# Editing a nanobody against a colicin D immunity domain protein

An aspartate on a helix, gripped by the binder's CDR2 loop, is the most distinctive residue of this site. The target is a colicin D immunity protein domain-containing protein from Mycobacteriales, and the binder is a nanobody.

Target sequence: MTHQNNAEPQGLTLYEDILRRFISGEIDAPTFESEYLTTFKSEKTRFGPPVFDLLDALFADVDDYVADAQLRAEAGGLDDEQLRQRASATYRRLFTER

Starting nanobody, numbered sequentially: QVQLQESGGGLVQPGGSLRLSCAASGFTFRSSPMSWVRQAPGEGREWVSDISRRGKFTFYADSVKGRFTIARDNVKNTLYLLMDSLKSDDTAVYYCARRINYEKGPLDSIDHWGQGTQVTVSS

That aspartate, target D63, adjoins a hydrophobic patch that includes L37, F40 and F59. The binder's CDR3 reaches toward target F52 and the loop residue R46. Both chains have an F59.

Nothing here is measured in a laboratory: all structures and outcomes are computed. Each round edits the reference, meaning the best design so far, and edits carry forward only where stated.

## Round 1: Y to L at position 102

Binder Y102, in CDR3, rests against target F40, F59 and A60, and its backbone hydrogen-bonds to D56. Relative to the reference, leucine weakens the predicted association. L102 retains only target F59, and binder E103 loses its salt bridge to target R46. Despite gains elsewhere, the short, branched side chain probably covers this patch too poorly.

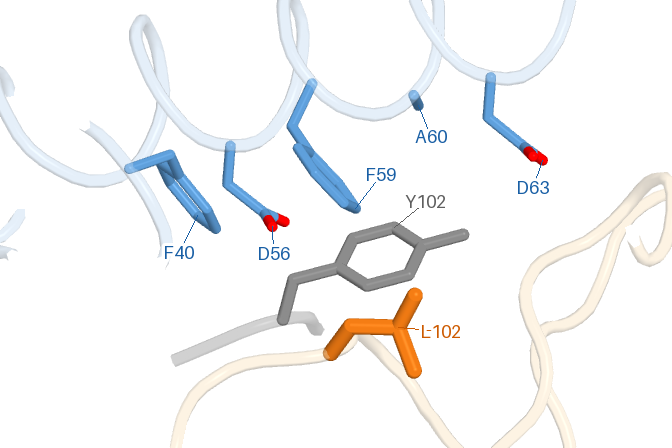
Y to L at position 102, with the old side chain gray, the new one orange, and target F40, D56, F59 and A60 blue. Here and below, any dashes link polar atoms that lie close in one sampled model; the description keeps to bonds found in a majority of the models.

## Round 2: Y to R at position 102

Arginine replaces the same ring on target F40, F59 and A60. With it in place, the binder is predicted to underperform the reference. Again only the contact with target F59 survives at this position, and packing thins elsewhere. A charged tip likely suits this nonpolar surface poorly.

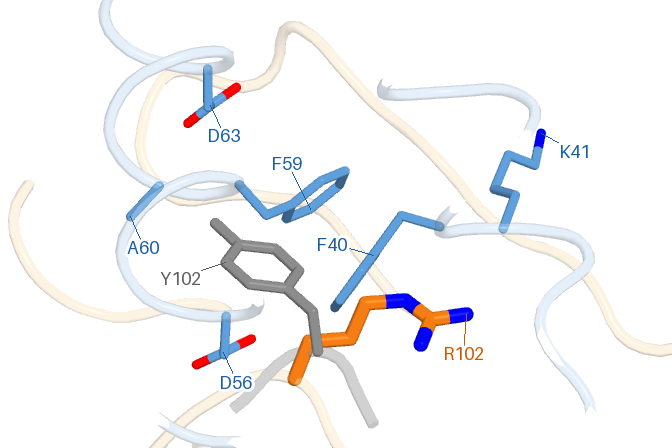
Y to R at position 102, near target F40, K41, D56 and F59.

## Round 3: D to E at position 108

Binder D108, in CDR3, forms a salt bridge with target R46. The glutamate mutant is expected to bind about as well as the reference, which stays. E108 makes no stable target contact, suggesting that this bridge contributes little.

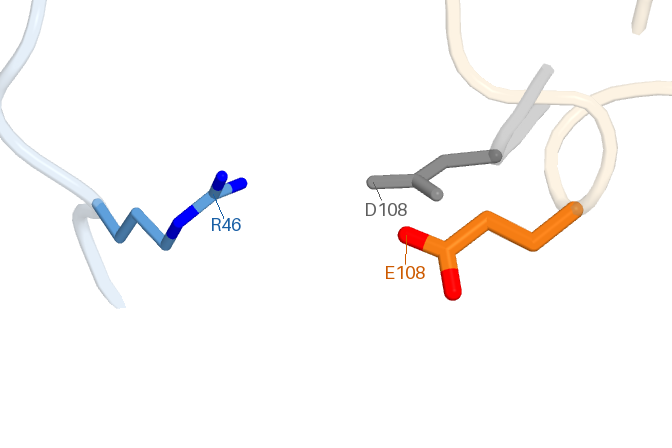
D to E at position 108, with target R46.

## Round 4: R to Y at position 54, G to T at 55, K to R at 56, D to S at 108

Binder R54 and K56 flank target D63 and form salt bridges with D64 and E33, respectively. Binder G55 grazes target D63, while binder D108 pairs with target R46. Predicted binding after these edits is far weaker. No reliable binding mode emerges, perhaps because CDR2's polar network is disturbed, but no single edit can be blamed.

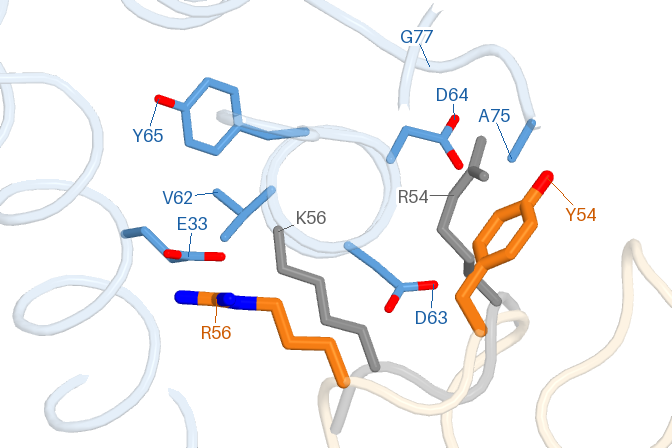
R to Y at position 54 and K to R at 56, overlaid on the earlier pose near target E33, D63 and D64.

## Round 5: S to Y at position 52, R to H at 54, K to Y at 56, F to N at 57

These CDR2 residues all touch target D63, and binder F57 also covers target E33, L37, F59 and V62. The edits greatly weaken the modelled association relative to the reference. The binder's placement becomes uncertain, plausibly because positive charges and a hydrophobic anchor disappear together.

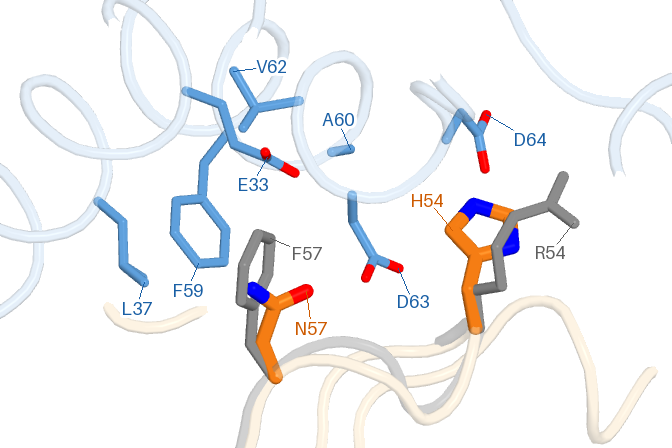
R to H at position 54 and F to N at 57, overlaid on the earlier pose near target L37, F59, D63 and D64.

## Round 6: P to D at position 106

Binder P106, in CDR3, has no persistent target contact. With aspartate in place, the binder is predicted to outperform the reference, and the edit carries forward. D106 also lacks a steady partner, so contacts do not explain the gain. Altered loop flexibility or longer-range attraction to target R46 may contribute.

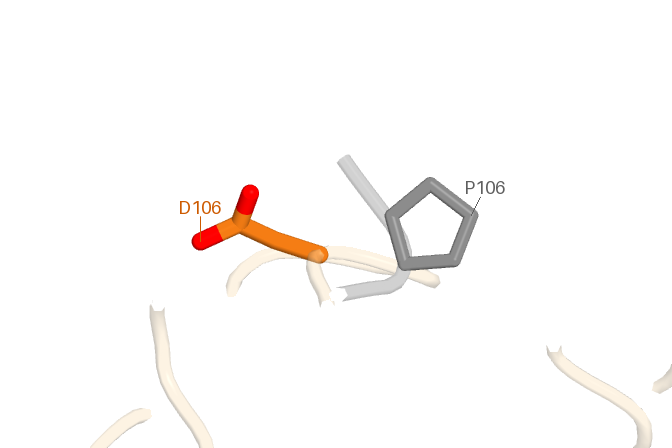
P to D at position 106, with no target residue near enough to draw.

## Round 7: S to D at position 52

Binder S52 sits against target D63 and hydrogen-bonds to it. The aspartate mutant is expected to bind far less avidly than the reference. It has no dependable pose, probably because a carboxylate repels D63 where the hydroxyl could donate a hydrogen bond.

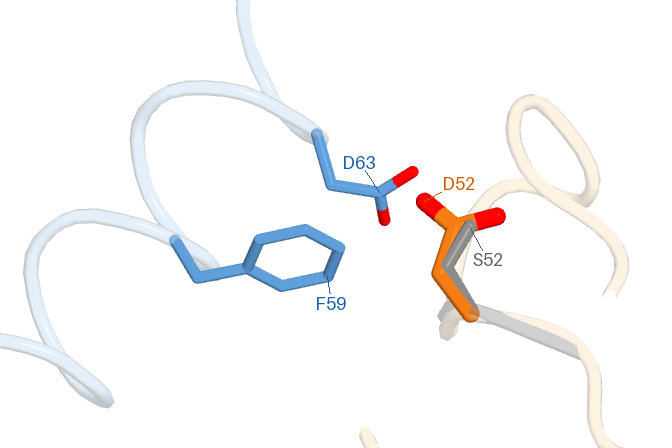
S to D at position 52, overlaid on the earlier pose near target F59 and D63.

## Round 8: R to K at position 54

Binder R54 engages target D63 and D64 and hydrogen-bonds to the backbone of A75 and G76. Computed binding after the edit is weaker. K54 keeps the D63 contacts and the D64 salt bridge but loses the D64 packing and the bonds to A75 and G76. Arginine's broad guanidinium group apparently supplies more than charge.

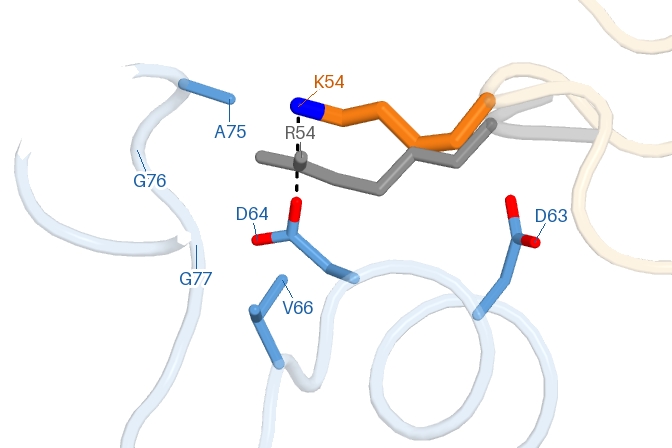
R to K at position 54, near target D63, D64, A75 and G76.

## Round 9: S to D at position 52, R to D at 54, F to W at 59, Y to G at 102

Binder S52 and R54 hold target D63, binder F59 lies on target L37, K41 and F59, and binder Y102 covers target F40. Relative to the reference, the predicted association weakens sharply. No clear pose remains. Aspartate at 52 is already damaging alone, and another acid and a missing ring may compound the harm.

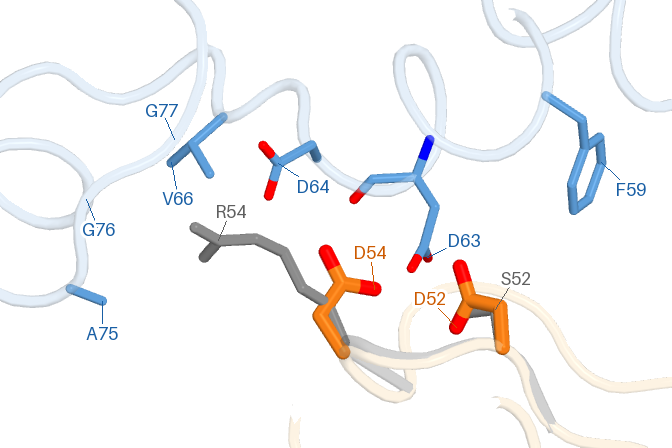
R to D at position 54 and S to D at 52, overlaid on the earlier pose near target D63 and D64.

## Round 10: F to L at position 57

Binder F57 spans target E33, L37, F59, V62 and D63. With leucine in place, the modelled binder falls far below the reference. L57 touches target L37, K41 and F59 but leaves E33, V62 and D63, and binder F59 loses target L37 and F59. The flat ring likely organizes the surrounding packing in a way that hydrophobicity alone cannot.

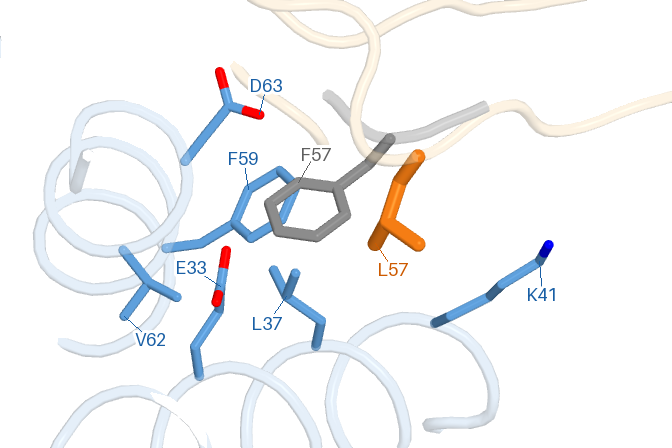
F to L at position 57, near target L37, K41, F59 and V62.

## Round 11: R to N at position 54

Binder R54 pairs with target D64 and reaches A75 and G76. The asparagine mutant is predicted to bind less avidly than the reference. N54 hydrogen-bonds to target D63 and D64, but these local bonds seem not to replace arginine's charge and reach.

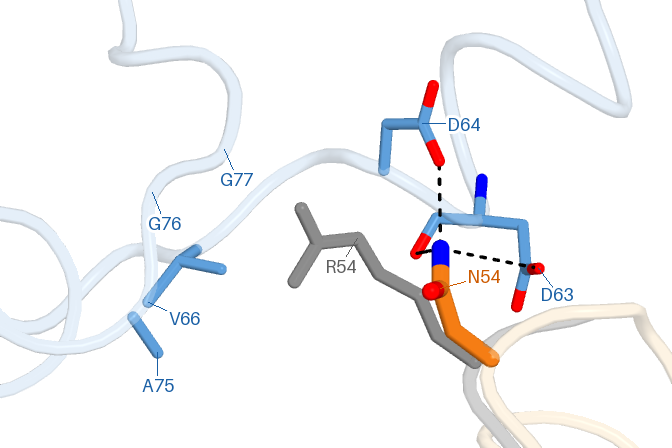
R to N at position 54, near target D63, D64, A75 and G76.

## Round 12: R to H at position 54, K to F at 56, F to V at 57, F to E at 59

Binder R54 and K56 pair with target D64 and E33, while both phenylalanines cover target L37 and F59. Predicted binding after these edits is much weaker. The complex has no trustworthy geometry, possibly reflecting the joint loss of charge pairing and aromatic packing.

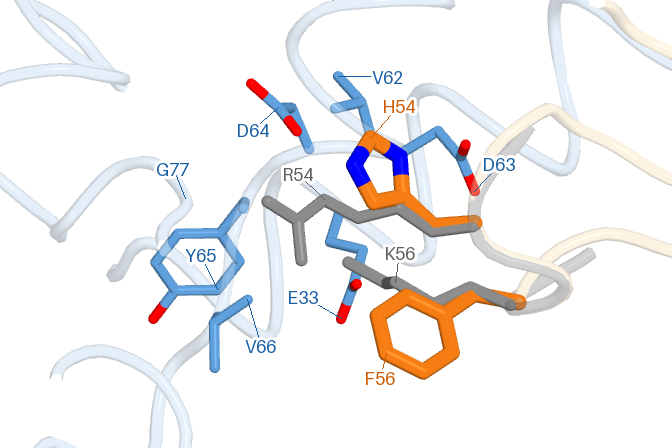
R to H at position 54 and K to F at 56, overlaid on the earlier pose near target E33, D63 and D64.

## Round 13: S to N at position 52

A neutral amide replaces the binder hydroxyl that bonds to target D63. Relative to the reference, this greatly weakens the computed association. The pose is again unresolved. Since asparagine and aspartate both fare badly, size probably matters here, beyond any charge repulsion.

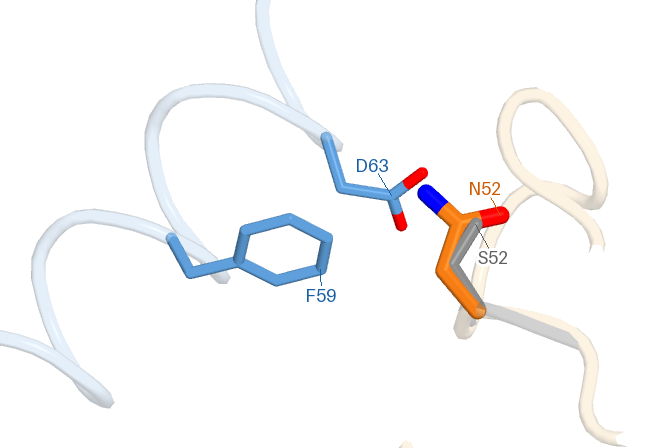
S to N at position 52, overlaid on the earlier pose near target F59 and D63.

## Round 14: S to I at position 52, G to Y at 55, F to Y at 57, Y to L at 102

Binder S52, G55 and F57 border target D63, and binder Y102 lies on the hydrophobic patch. With these edits, the binder is predicted to trail the reference by a wide margin. It cannot be placed reliably. Added bulk may crowd D63, although the individual effects are inseparable.

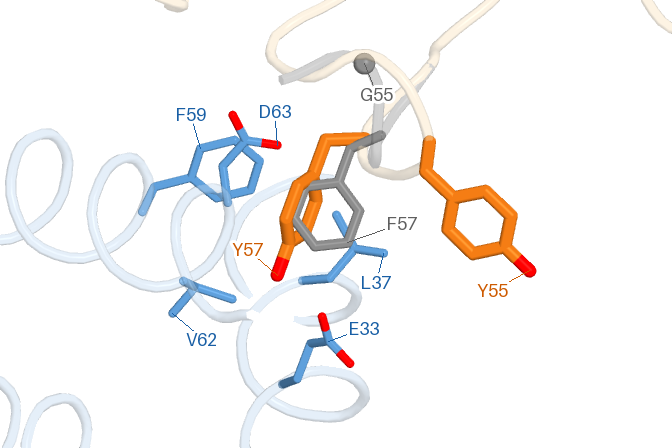
F to Y at position 57 and G to Y at 55, overlaid on the earlier pose near target L37, V62 and D63.

## Round 15: G to S at position 55, F to R at 57, F to P at 59, N to I at 101

Binder G55 skims target D63, the phenylalanines share target L37 and F59, and binder N101 meets target F52. The mutant is expected to bind far less avidly than the reference. No convincing pose appears. Removing both rings is a plausible cause, and proline may also distort the backbone.

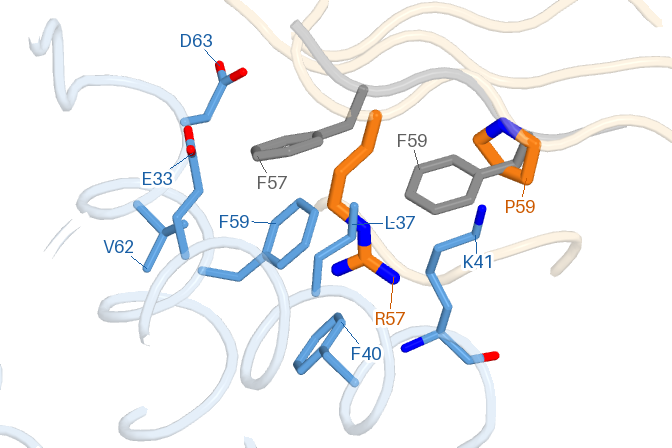
F to R at position 57 and F to P at 59, overlaid on the earlier pose near target L37, K41 and F59.

## Round 16: R to Y at position 53

Binder R53 contacts target D63 through a backbone hydrogen bond. Modelled binding after the edit is far weaker. Y53 keeps that bond, adds another to target D56 and leans on A60, so the contacts leave the decline unexplained. Losing positive charge near an acidic surface, or fitting in a rigid ring, may carry a cost.

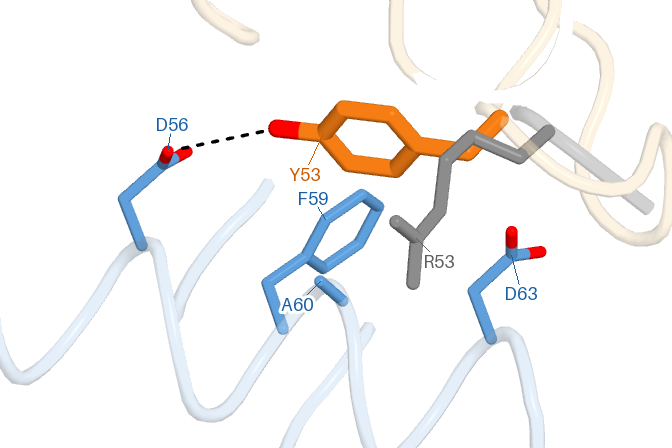
R to Y at position 53, near target D56, A60 and D63.

## Round 17: N to L at position 101

Binder N101, in CDR3, lies against target F52. Relative to the reference, leucine greatly weakens the predicted association. L101 only brushes target F52 and D56, while binder Y102 leaves target F40 and hydrogen-bonds to D63. Asparagine may therefore help position the loop.

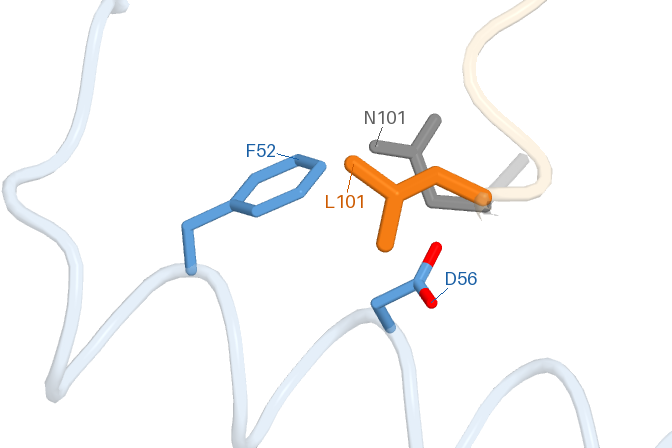
N to L at position 101, near target F52 and D56.

## Round 18: E to R at position 103

Binder E103, initially paired with target R46, only grazes F52 in the current reference. With arginine in place, the binder is predicted to outperform the reference by far, and the edit carries forward. R103 lies against target R46 and F52 and hydrogen-bonds to the backbone of F47, while binder Y102 gains packing against target D56. These contacts apparently outweigh the nearby like charge of R46, consistent with the ability of arginines to stack.

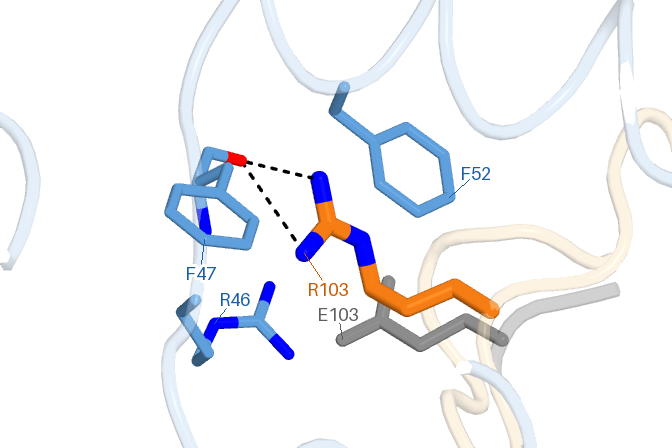
E to R at position 103, near target R46, F47 and F52.

## Round 19: R to Q at position 53, R to K at 54, Y to M at 102, K to I at 104

Binder R53 and R54 bond to target D63, with R54 also engaging target D64 and G76. Binder Y102 covers target F40, D56, F59 and A60, and binder K104 hardly reaches target K41. Predicted binding after these edits is stronger, and all carry forward.

Binder Q53 and K54 keep their backbone bonds to target D63, though the D64 salt bridge and G76 bond disappear. Binder M102 retains target F40, F59 and the D56 hydrogen bond, and binder I104 settles against target F40 and K41. The added nonpolar packing may offset lysine at 54, unfavorable alone in round 8, but no edit can be credited individually.

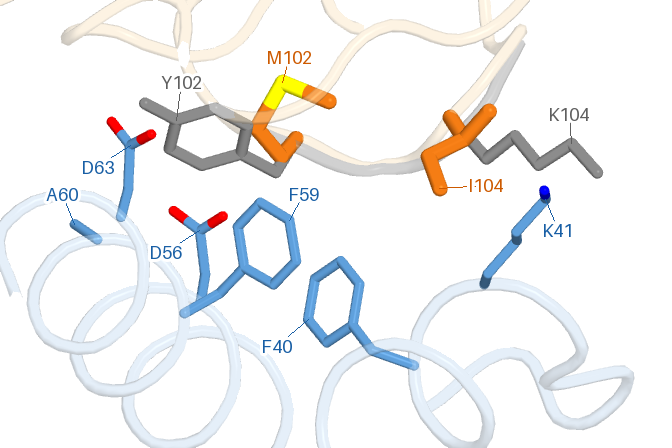
Y to M at position 102 and K to I at 104, near target F40, K41, D56 and F59.

## The final design

The best design combines the edits of rounds 6, 18 and 19 and is predicted to bind far better than the start. In its confidently modelled interface, binder D106 forms a salt bridge with target R46.

Final sequence: QVQLQESGGGLVQPGGSLRLSCAASGFTFRSSPMSWVRQAPGEGREWVSDISQKGKFTFYADSVKGRFTIARDNVKNTLYLLMDSLKSDDTAVYYCARRINMRIGDLDSIDHWGQGTQVTVSS

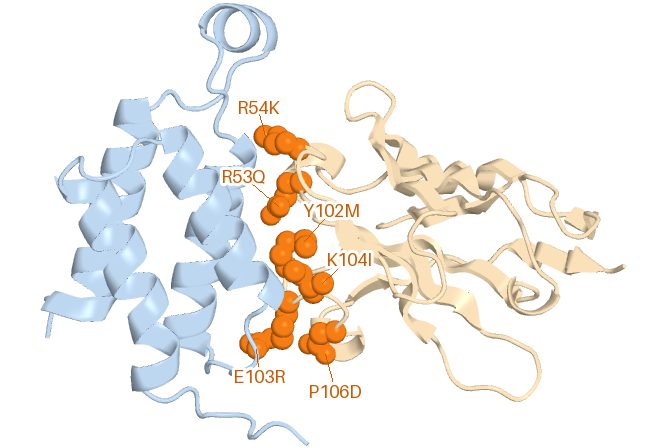
The final complex, with the target pale blue, the binder pale orange, and side chains that differ from the start as orange spheres.

## What this target wants from a binder

The predictions favor a CDR2 that encloses target D63 with a small serine at 52 and backbone hydrogen bonds from 53, 54 and 56. Binder K56 pairs with target E33, and phenylalanines at 57 and 59 cover target L37 and F59, although of these binder positions only 57 is tested alone. At 54, arginine beats lysine and asparagine in single edits, yet lysine is tolerated in combination, as is glutamine at 53.

In CDR3, they favor asparagine at 101, aspartate at 106 and especially arginine at 103, which reaches target R46, F47 and F52. Position 102 appears to need a largely nonpolar side chain spanning target F40 and F59: tyrosine, or methionine in the combination that includes isoleucine at 104.

The predictions disfavor aspartate or asparagine at 52, tyrosine at 53, leucine at 57 or 101, leucine or arginine at 102, and wholesale replacement of the charged and aromatic CDR2 residues around target D63.